# Pairing a minibinder with a β-strand edge of Cas2

An exposed β-strand edge offers backbone groups that water can satisfy as readily as a protein can. At this site on the CRISPR-associated endoribonuclease Cas2, a binder must replace that water with its own hydrogen bonds, cover a neighboring hydrophobic helix face, and accommodate charged residues at either end.

Target sequence: MILISYDIQDDKLRTKFSKYIKRFGHRLQYSVYEIDNSERILDNIITDINNNFMDKFSEADSVLIIKLSKTCDVIRMGYAIHEESDIVIV

Starting 80-residue minibinder: SNNIWVYIFTKLKTKKDADEAAEQIRALGKSYGVDSLTVEIKKDGISINISQEKPNDISVKKFVELVSEILSILKYFKNR

Predicted structure:
Amino acid sequence: MILISYDIQDDKLRTKFSKYIKRFGHRLQYSVYEIDNSERILDNIITDINNNFMDKFSEADSVLIIKLSKTCDVIRMGYAIHEESDIVIV
Amino acid sequence: SNNIWVYIFTKLKTKKDADEAAEQIRALGKSYGVDSLTVEIKKDGISINISQEKPNDISVKKFVELVSEILSILKYFKNR
């Protein structure tokens, strides 16, 4: 399982990034996506971040990409996780 | 493949902060002994790649601790 988590302050840049990532996966929660486990897709995403997104980041912006083991357990806590919502306070 | 990895991409306030963070992160990686840690700097941007082959319960714990400490270092430089 491959996860992408991002924290991007600028609304236009954040929307552009999320639309880009949606081409390769689906949203798990706000600013967190599971992407296709393809080495080619991953290499393209890393290249695009370095070449086309990083220069536009503000000082607080970040992207985290994680490959988890086949045997990892995912635990989700909170009220609801909805693709069209929400900040969840637990 | 039976590996785990993390890529972290972020900007810091200055190139000096990125250089200082990278020095601390590289030193931390040596003490943890992960299979691969690379840190690249481009202006004030920092990219960190960490990987561990054939993880077991001990090496997964160390990997998570290392990632957590790296994120703490980055948070320090972002907030100061």

The binder's first strand pairs with the target's edge, with the backbones of binder W5, Y7 and F9 bonding to target K67, I65 and V63, respectively. All structures and binding effects here are computed rather than measured, and may be mistaken. Each mutant carries substitutions in the parent sequence, meaning the best binder design so far.

## N3→S and Q52→E

Binder N3 hydrogen-bonds to target K67, while binder Q52, on the third strand, has no stable contact. The pair is predicted to weaken binding. The mutant cannot be placed reliably on the target. Serine may be too short to keep the bond, but the added charge could also matter.

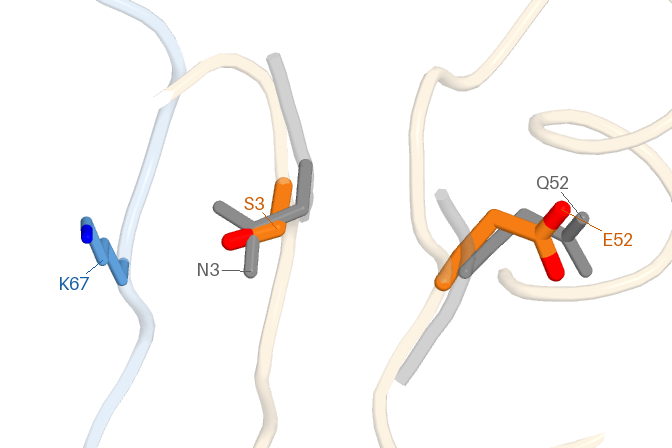
N3→S and Q52→E with target K67; old side chains are gray, new ones orange and target residues blue. Only one of the repeated predictions is pictured each time, with dashes for its possible hydrogen bonds; the text follows the consensus of the predictions, so the two can differ.

## N3→D and F9→Y

Binder N3 bonds to target K67, and binder F9 nestles among target I46, I49, N50, M54, V63 and I65. In the model, this variant looks like a worse binder than the parent sequence. No dependable complex emerges. One possible cost is burying tyrosine's hydroxyl in a mostly nonpolar pocket.

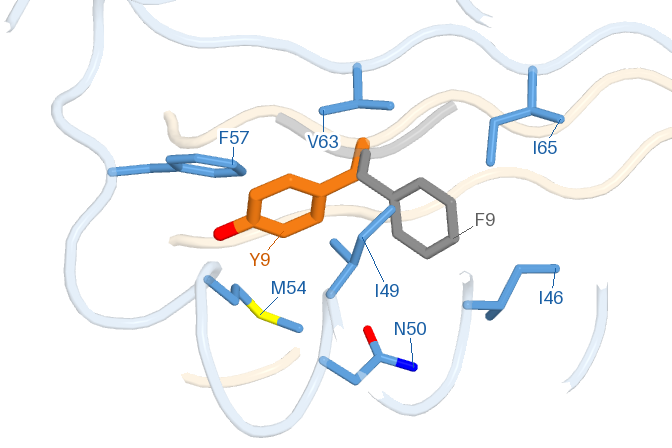
F9→Y with target I46, I49, N50, M54, F57, V63 and I65.

## I8→V

Binder I8 rests against target L64. It seems from the prediction that I8→V, when placed in the parent sequence, is unfavorable to binding. The bound arrangement is uncertain, though the smaller side chain may loosen packing against the target or within the binder.

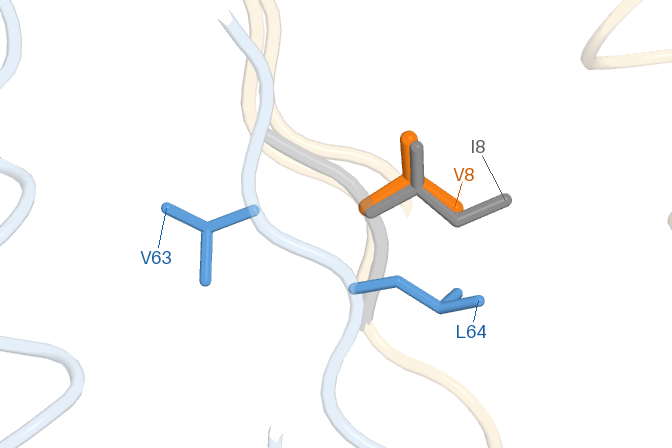
I8→V with target V63 and L64.

## I4→M and Y7→W

Binder I4 touches target S69, and the ring of binder Y7 lies on target I46. Together the substitutions greatly improve predicted binding, and this mutant becomes the parent sequence.

Binder W7 keeps the backbone bond and covers target I65 as well as I46, while binder M4 only grazes target K67. On the binder's second helix, K78 gains a hydrogen bond to the target E59 backbone. The larger indole plausibly buries more hydrophobic surface, but neither substitution is tested alone.

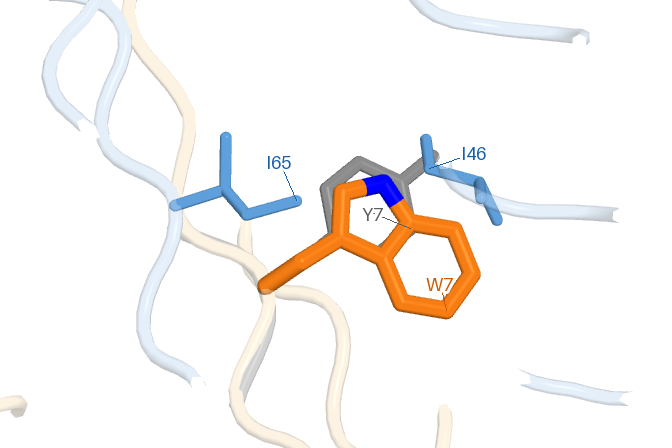
Y7→W with target I46 and I65.

## F9→Q and K78→F

Binder F9 fills the hydrophobic pocket, and binder K78 bonds to the target E59 backbone. The modelled variant looks like a far worse binder than the parent sequence. It finds no convincing placement. Glutamine is probably too polar for the pocket, and a phenylalanine side chain cannot donate lysine's hydrogen bond.

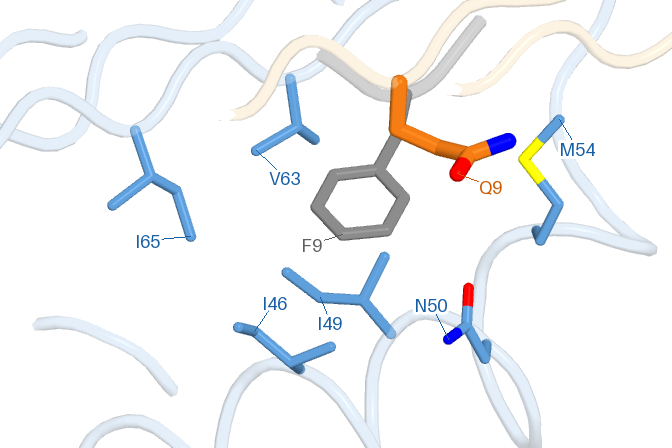
F9→Q with target I46, I49, N50, M54, V63 and I65.

## F9→N and K42→R

Binder F9 sits between the target's helix and strand, while binder K42, on the second strand, forms a salt bridge with target D55. It seems that this pair is strongly unfavorable to predicted binding. The new contacts cannot be assigned with confidence. Arginine preserves the charge, so the small, polar asparagine is the likelier cause.

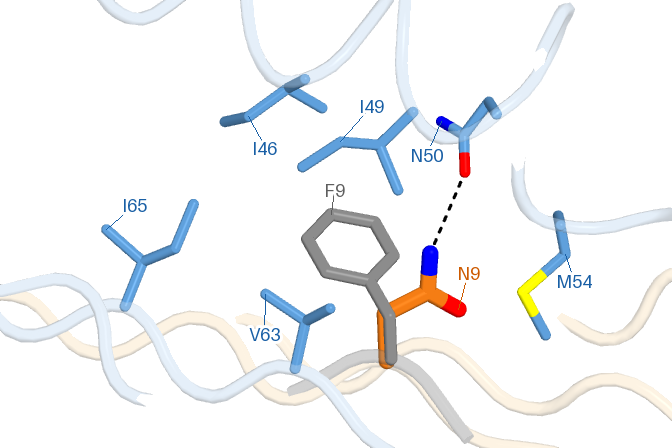
F9→N with target I46, I49, N50, M54, V63 and I65.

## N3→V and M4→K

Binder N3 bonds to target K67, which binder M4 brushes. These substitutions are expected to weaken binding sharply. No trustworthy bound structure results. Valine lacks a hydrogen-bonding side chain, and the new lysine may repel target K67.

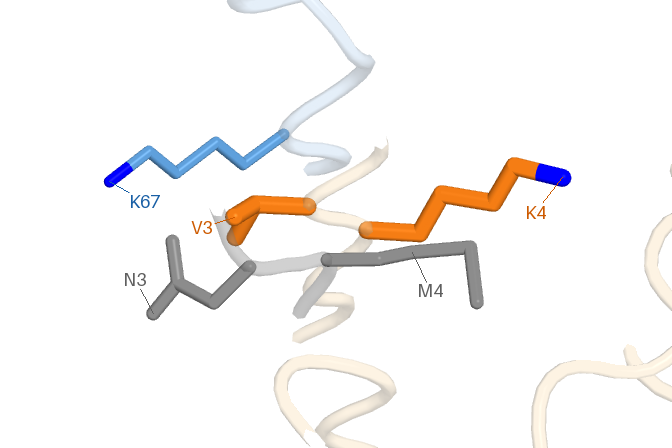
N3→V and M4→K with target K67.

## V6→I and F9→L

Binder V6 leans on target I66, and binder F9 spans the pocket. Computationally, the variant looks like a much worse binder than the parent sequence. Binder I6 still meets target I66. Binder L9 keeps its backbone bond, but its side chain reaches only target M54, and neighboring contacts shift. This suggests that the pocket needs the ring's size and shape as well as hydrophobicity.

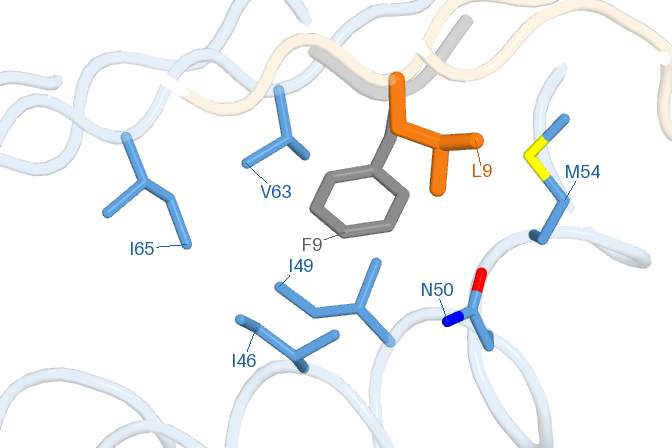
F9→L with target I46, I49, N50, M54, V63 and I65.

## T10→V

Binder T10 hydrogen-bonds to the backbone of target D61 and touches target S62. It seems that T10→V, placed in the parent sequence, is highly unfavorable to modelled binding. Valine, with a methyl in place of the hydroxyl, keeps the packing but loses the bond. That hydroxyl is probably important, since new backbone bonds from binder K11 to target A60 and D61 do not compensate.

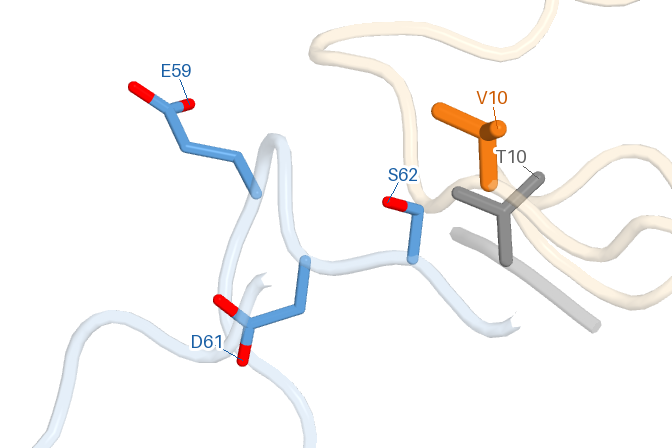
T10→V with target E59, D61 and S62.

## V60→M

Binder V60, on the second helix, makes no lasting contact with the target. V60→M improves predicted binding and is carried forward. Binder M60 lightly touches target C72, and binder M4 now meets target S69. The longer, flexible side chain may extend the interface's edge, although such light contact is an incomplete explanation.

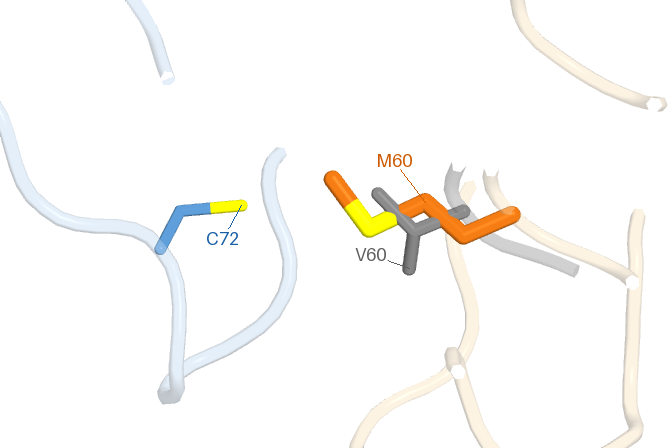
V60→M with target C72.

## W5→E and E40→N

Binder W5 lies across target I2, L42, I65, I66 and K67, while binder E40, on the second strand, has no regular target partner. The variant looks like a better binder in the prediction, and becomes the parent sequence.

Binder E5 keeps the backbone bond and packing with target K67 and adds a salt bridge to it. Binder N40 stays unengaged. Tryptophan's other contacts disappear, as do those of binder M4, I8 and F9 with target S69, L64 and N50, respectively. Charge pairing or relief from a bulky ring could help, as could the change at binder position 40.

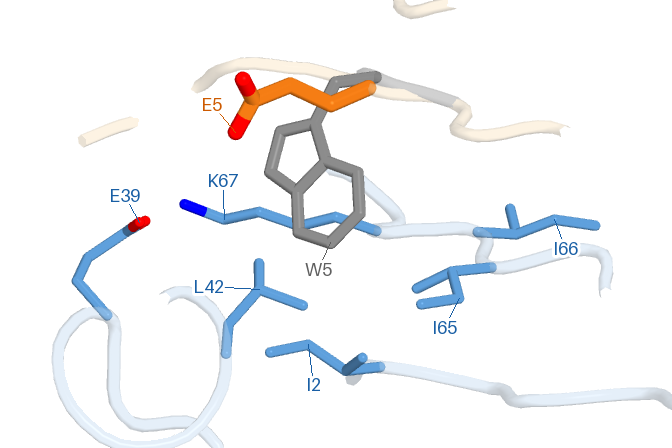
W5→E with target I2, E39, L42, I65, I66 and K67.

## F9→V and T10→F

Binder F9 occupies the pocket, and binder T10 bonds to the target D61 backbone. The calculation suggests that the pair is very unfavorable to binding. The side chain of binder V9 reaches only target I49 and M54. Binder F10 lies on target A60 and S62 without the hydrogen bond, and binder K11 and K78 lose their bonds to target D55 and E59. An underfilled pocket and disturbed polar contacts probably both contribute.

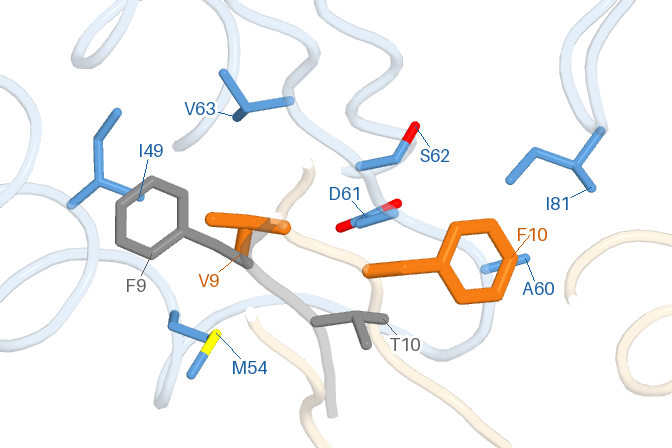
F9→V and T10→F with target I49, M54, A60, D61, S62 and V63.

## E5→Q

Binder E5 engages target K67 through backbone pairing, packing and a salt bridge. E5→Q has essentially no effect on predicted binding, so the parent sequence stays. Glutamine retains only the backbone bond. The salt bridge therefore seems to add little, perhaps because water competes for both charges.

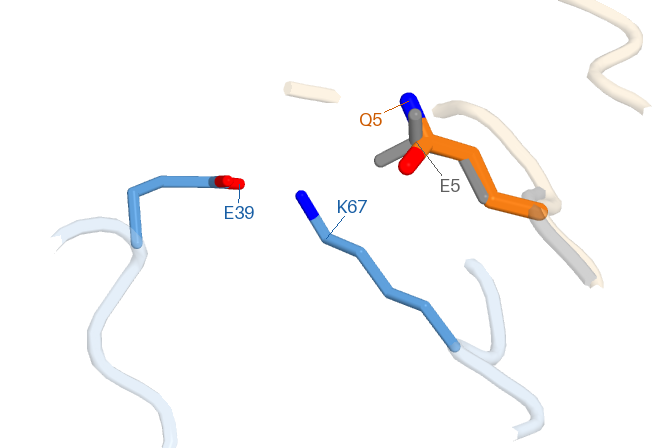
E5→Q with target E39 and K67.

## E5→K and T10→S

Binder E5 pairs with target K67, and binder T10 contacts target D61 and S62. As modelled, the variant looks like a far worse binder than the parent sequence. Binder K5 puts a positive charge beside target K67, which loses its bond to binder N3. Binder S10 merely skims target M54, D61 and S62. Repulsion may contribute, and threonine's methyl may be needed to orient its hydroxyl.

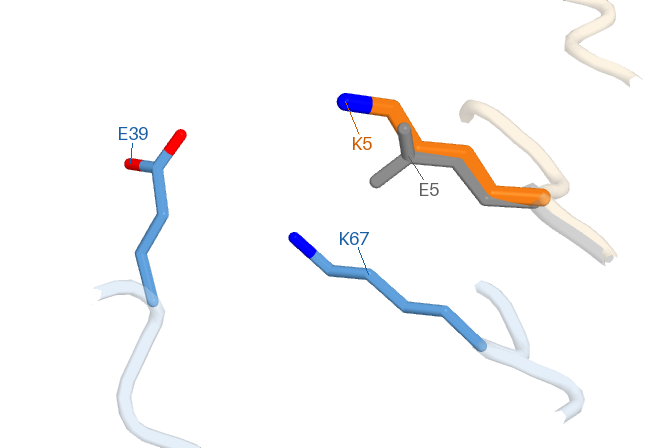
E5→K with target E39 and K67.

## N2→I and E5→V

Binder N2, in the opening loop, grazes target S69 and K70, while binder E5 engages target K67. It seems that these substitutions are unfavorable to computed binding. Binder I2 has no persistent contact, and binder V5 keeps only the backbone bond. Binder N3 trades its bond to target K67 for a backbone bond with target S69. Since the salt bridge appears dispensable, this rearrangement may be the greater cost.

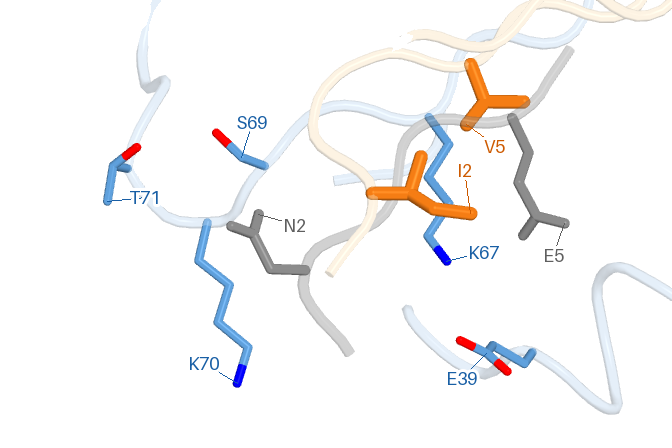
N2→I and E5→V with target E39, K67, S69, K70 and T71.

## E5→P and I46→A

Binder E5 pairs with target K67, and the binder's own I46, on its third strand, brushes target M54. The pair is predicted to weaken binding severely. Binder P5 retains packing and a backbone bond with target K67, but binder A46 loses touch, and binder N3 and K11 lose their bonds to target K67 and D55. Proline, lacking an amide hydrogen, may distort the strand, while alanine may loosen the binder's core.

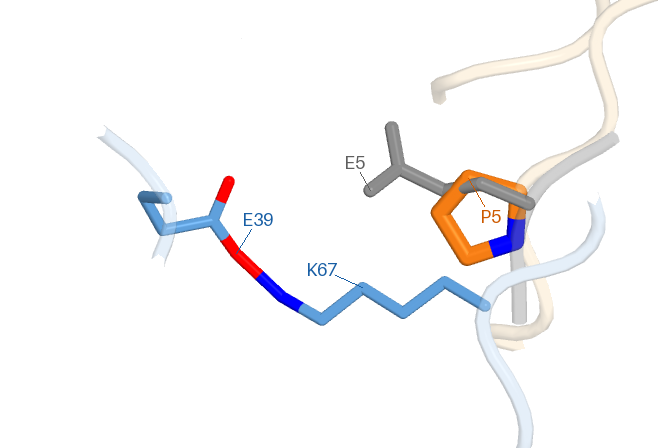
E5→P with target E39 and K67.

## E5→I and W7→Y

Binder E5 contacts target K67, and binder W7 now covers target L42, I46 and I65. In the prediction, the variant looks like neither a better nor a worse binder than the parent sequence, which is kept. Both backbone bonds persist. Binder I5 lies against target K67, and binder Y7 covers target I46 and I65. Tyrosine appears adequate in this setting, unless the substitutions offset each other.

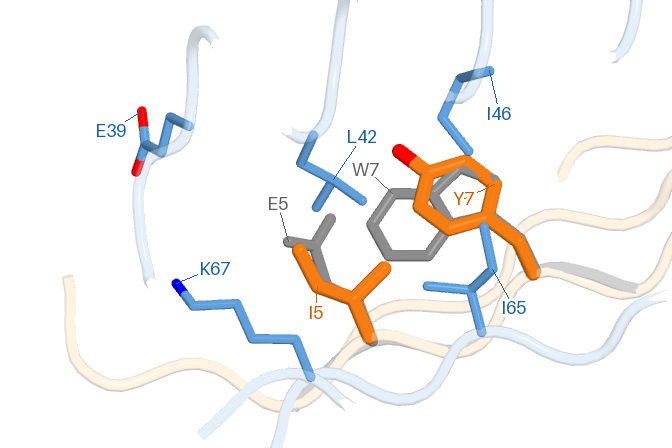
E5→I and W7→Y with target E39, L42, I46, I65 and K67.

## The design with I4→M, W5→E, Y7→W, E40→N and V60→M

The best design overall: SNNMEVWIFTKLKTKKDADEAAEQIRALGKSYGVDSLTVNIKKDGISINISQEKPNDISMKKFVELVSEILSILKYFKNR

It is predicted to bind far better than the starting design, and its interface is modelled with confidence.

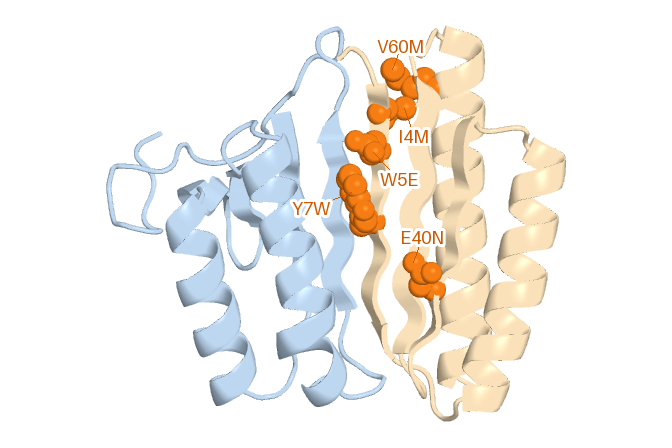
The whole final complex, with the target pale blue, the binder pale orange and side chains that differ from the start as orange spheres.

## What Cas2 wants from a binder

The predictions favor a strand whose positions 5, 7 and 9 pair with the backbone of target K67, I65 and V63. At binder position 9 they favor phenylalanine, filling the pocket of target I46, I49, M54, V63 and I65. Every mutant replacing it fares worse, though each carries a second substitution. Binder position 10 favors threonine, bonded to the target D61 backbone, and position 7 suits a large aromatic ring over target I46 and I65. Isoleucine at binder position 8 and methionine at 60, near target C72, each do better than valine.

Binder position 5 is more permissive, accepting glutamate, glutamine and, alongside W7→Y, isoleucine. Around the rim, the favored design keeps polar links from binder N3 to target K67, and from binder K11, K42 and K78 to the target's D55–E59 stretch. The predictions argue against smaller or more polar residues in the pocket, loss of the threonine hydrogen bond, proline in the pairing strand, and positive charge beside target K67.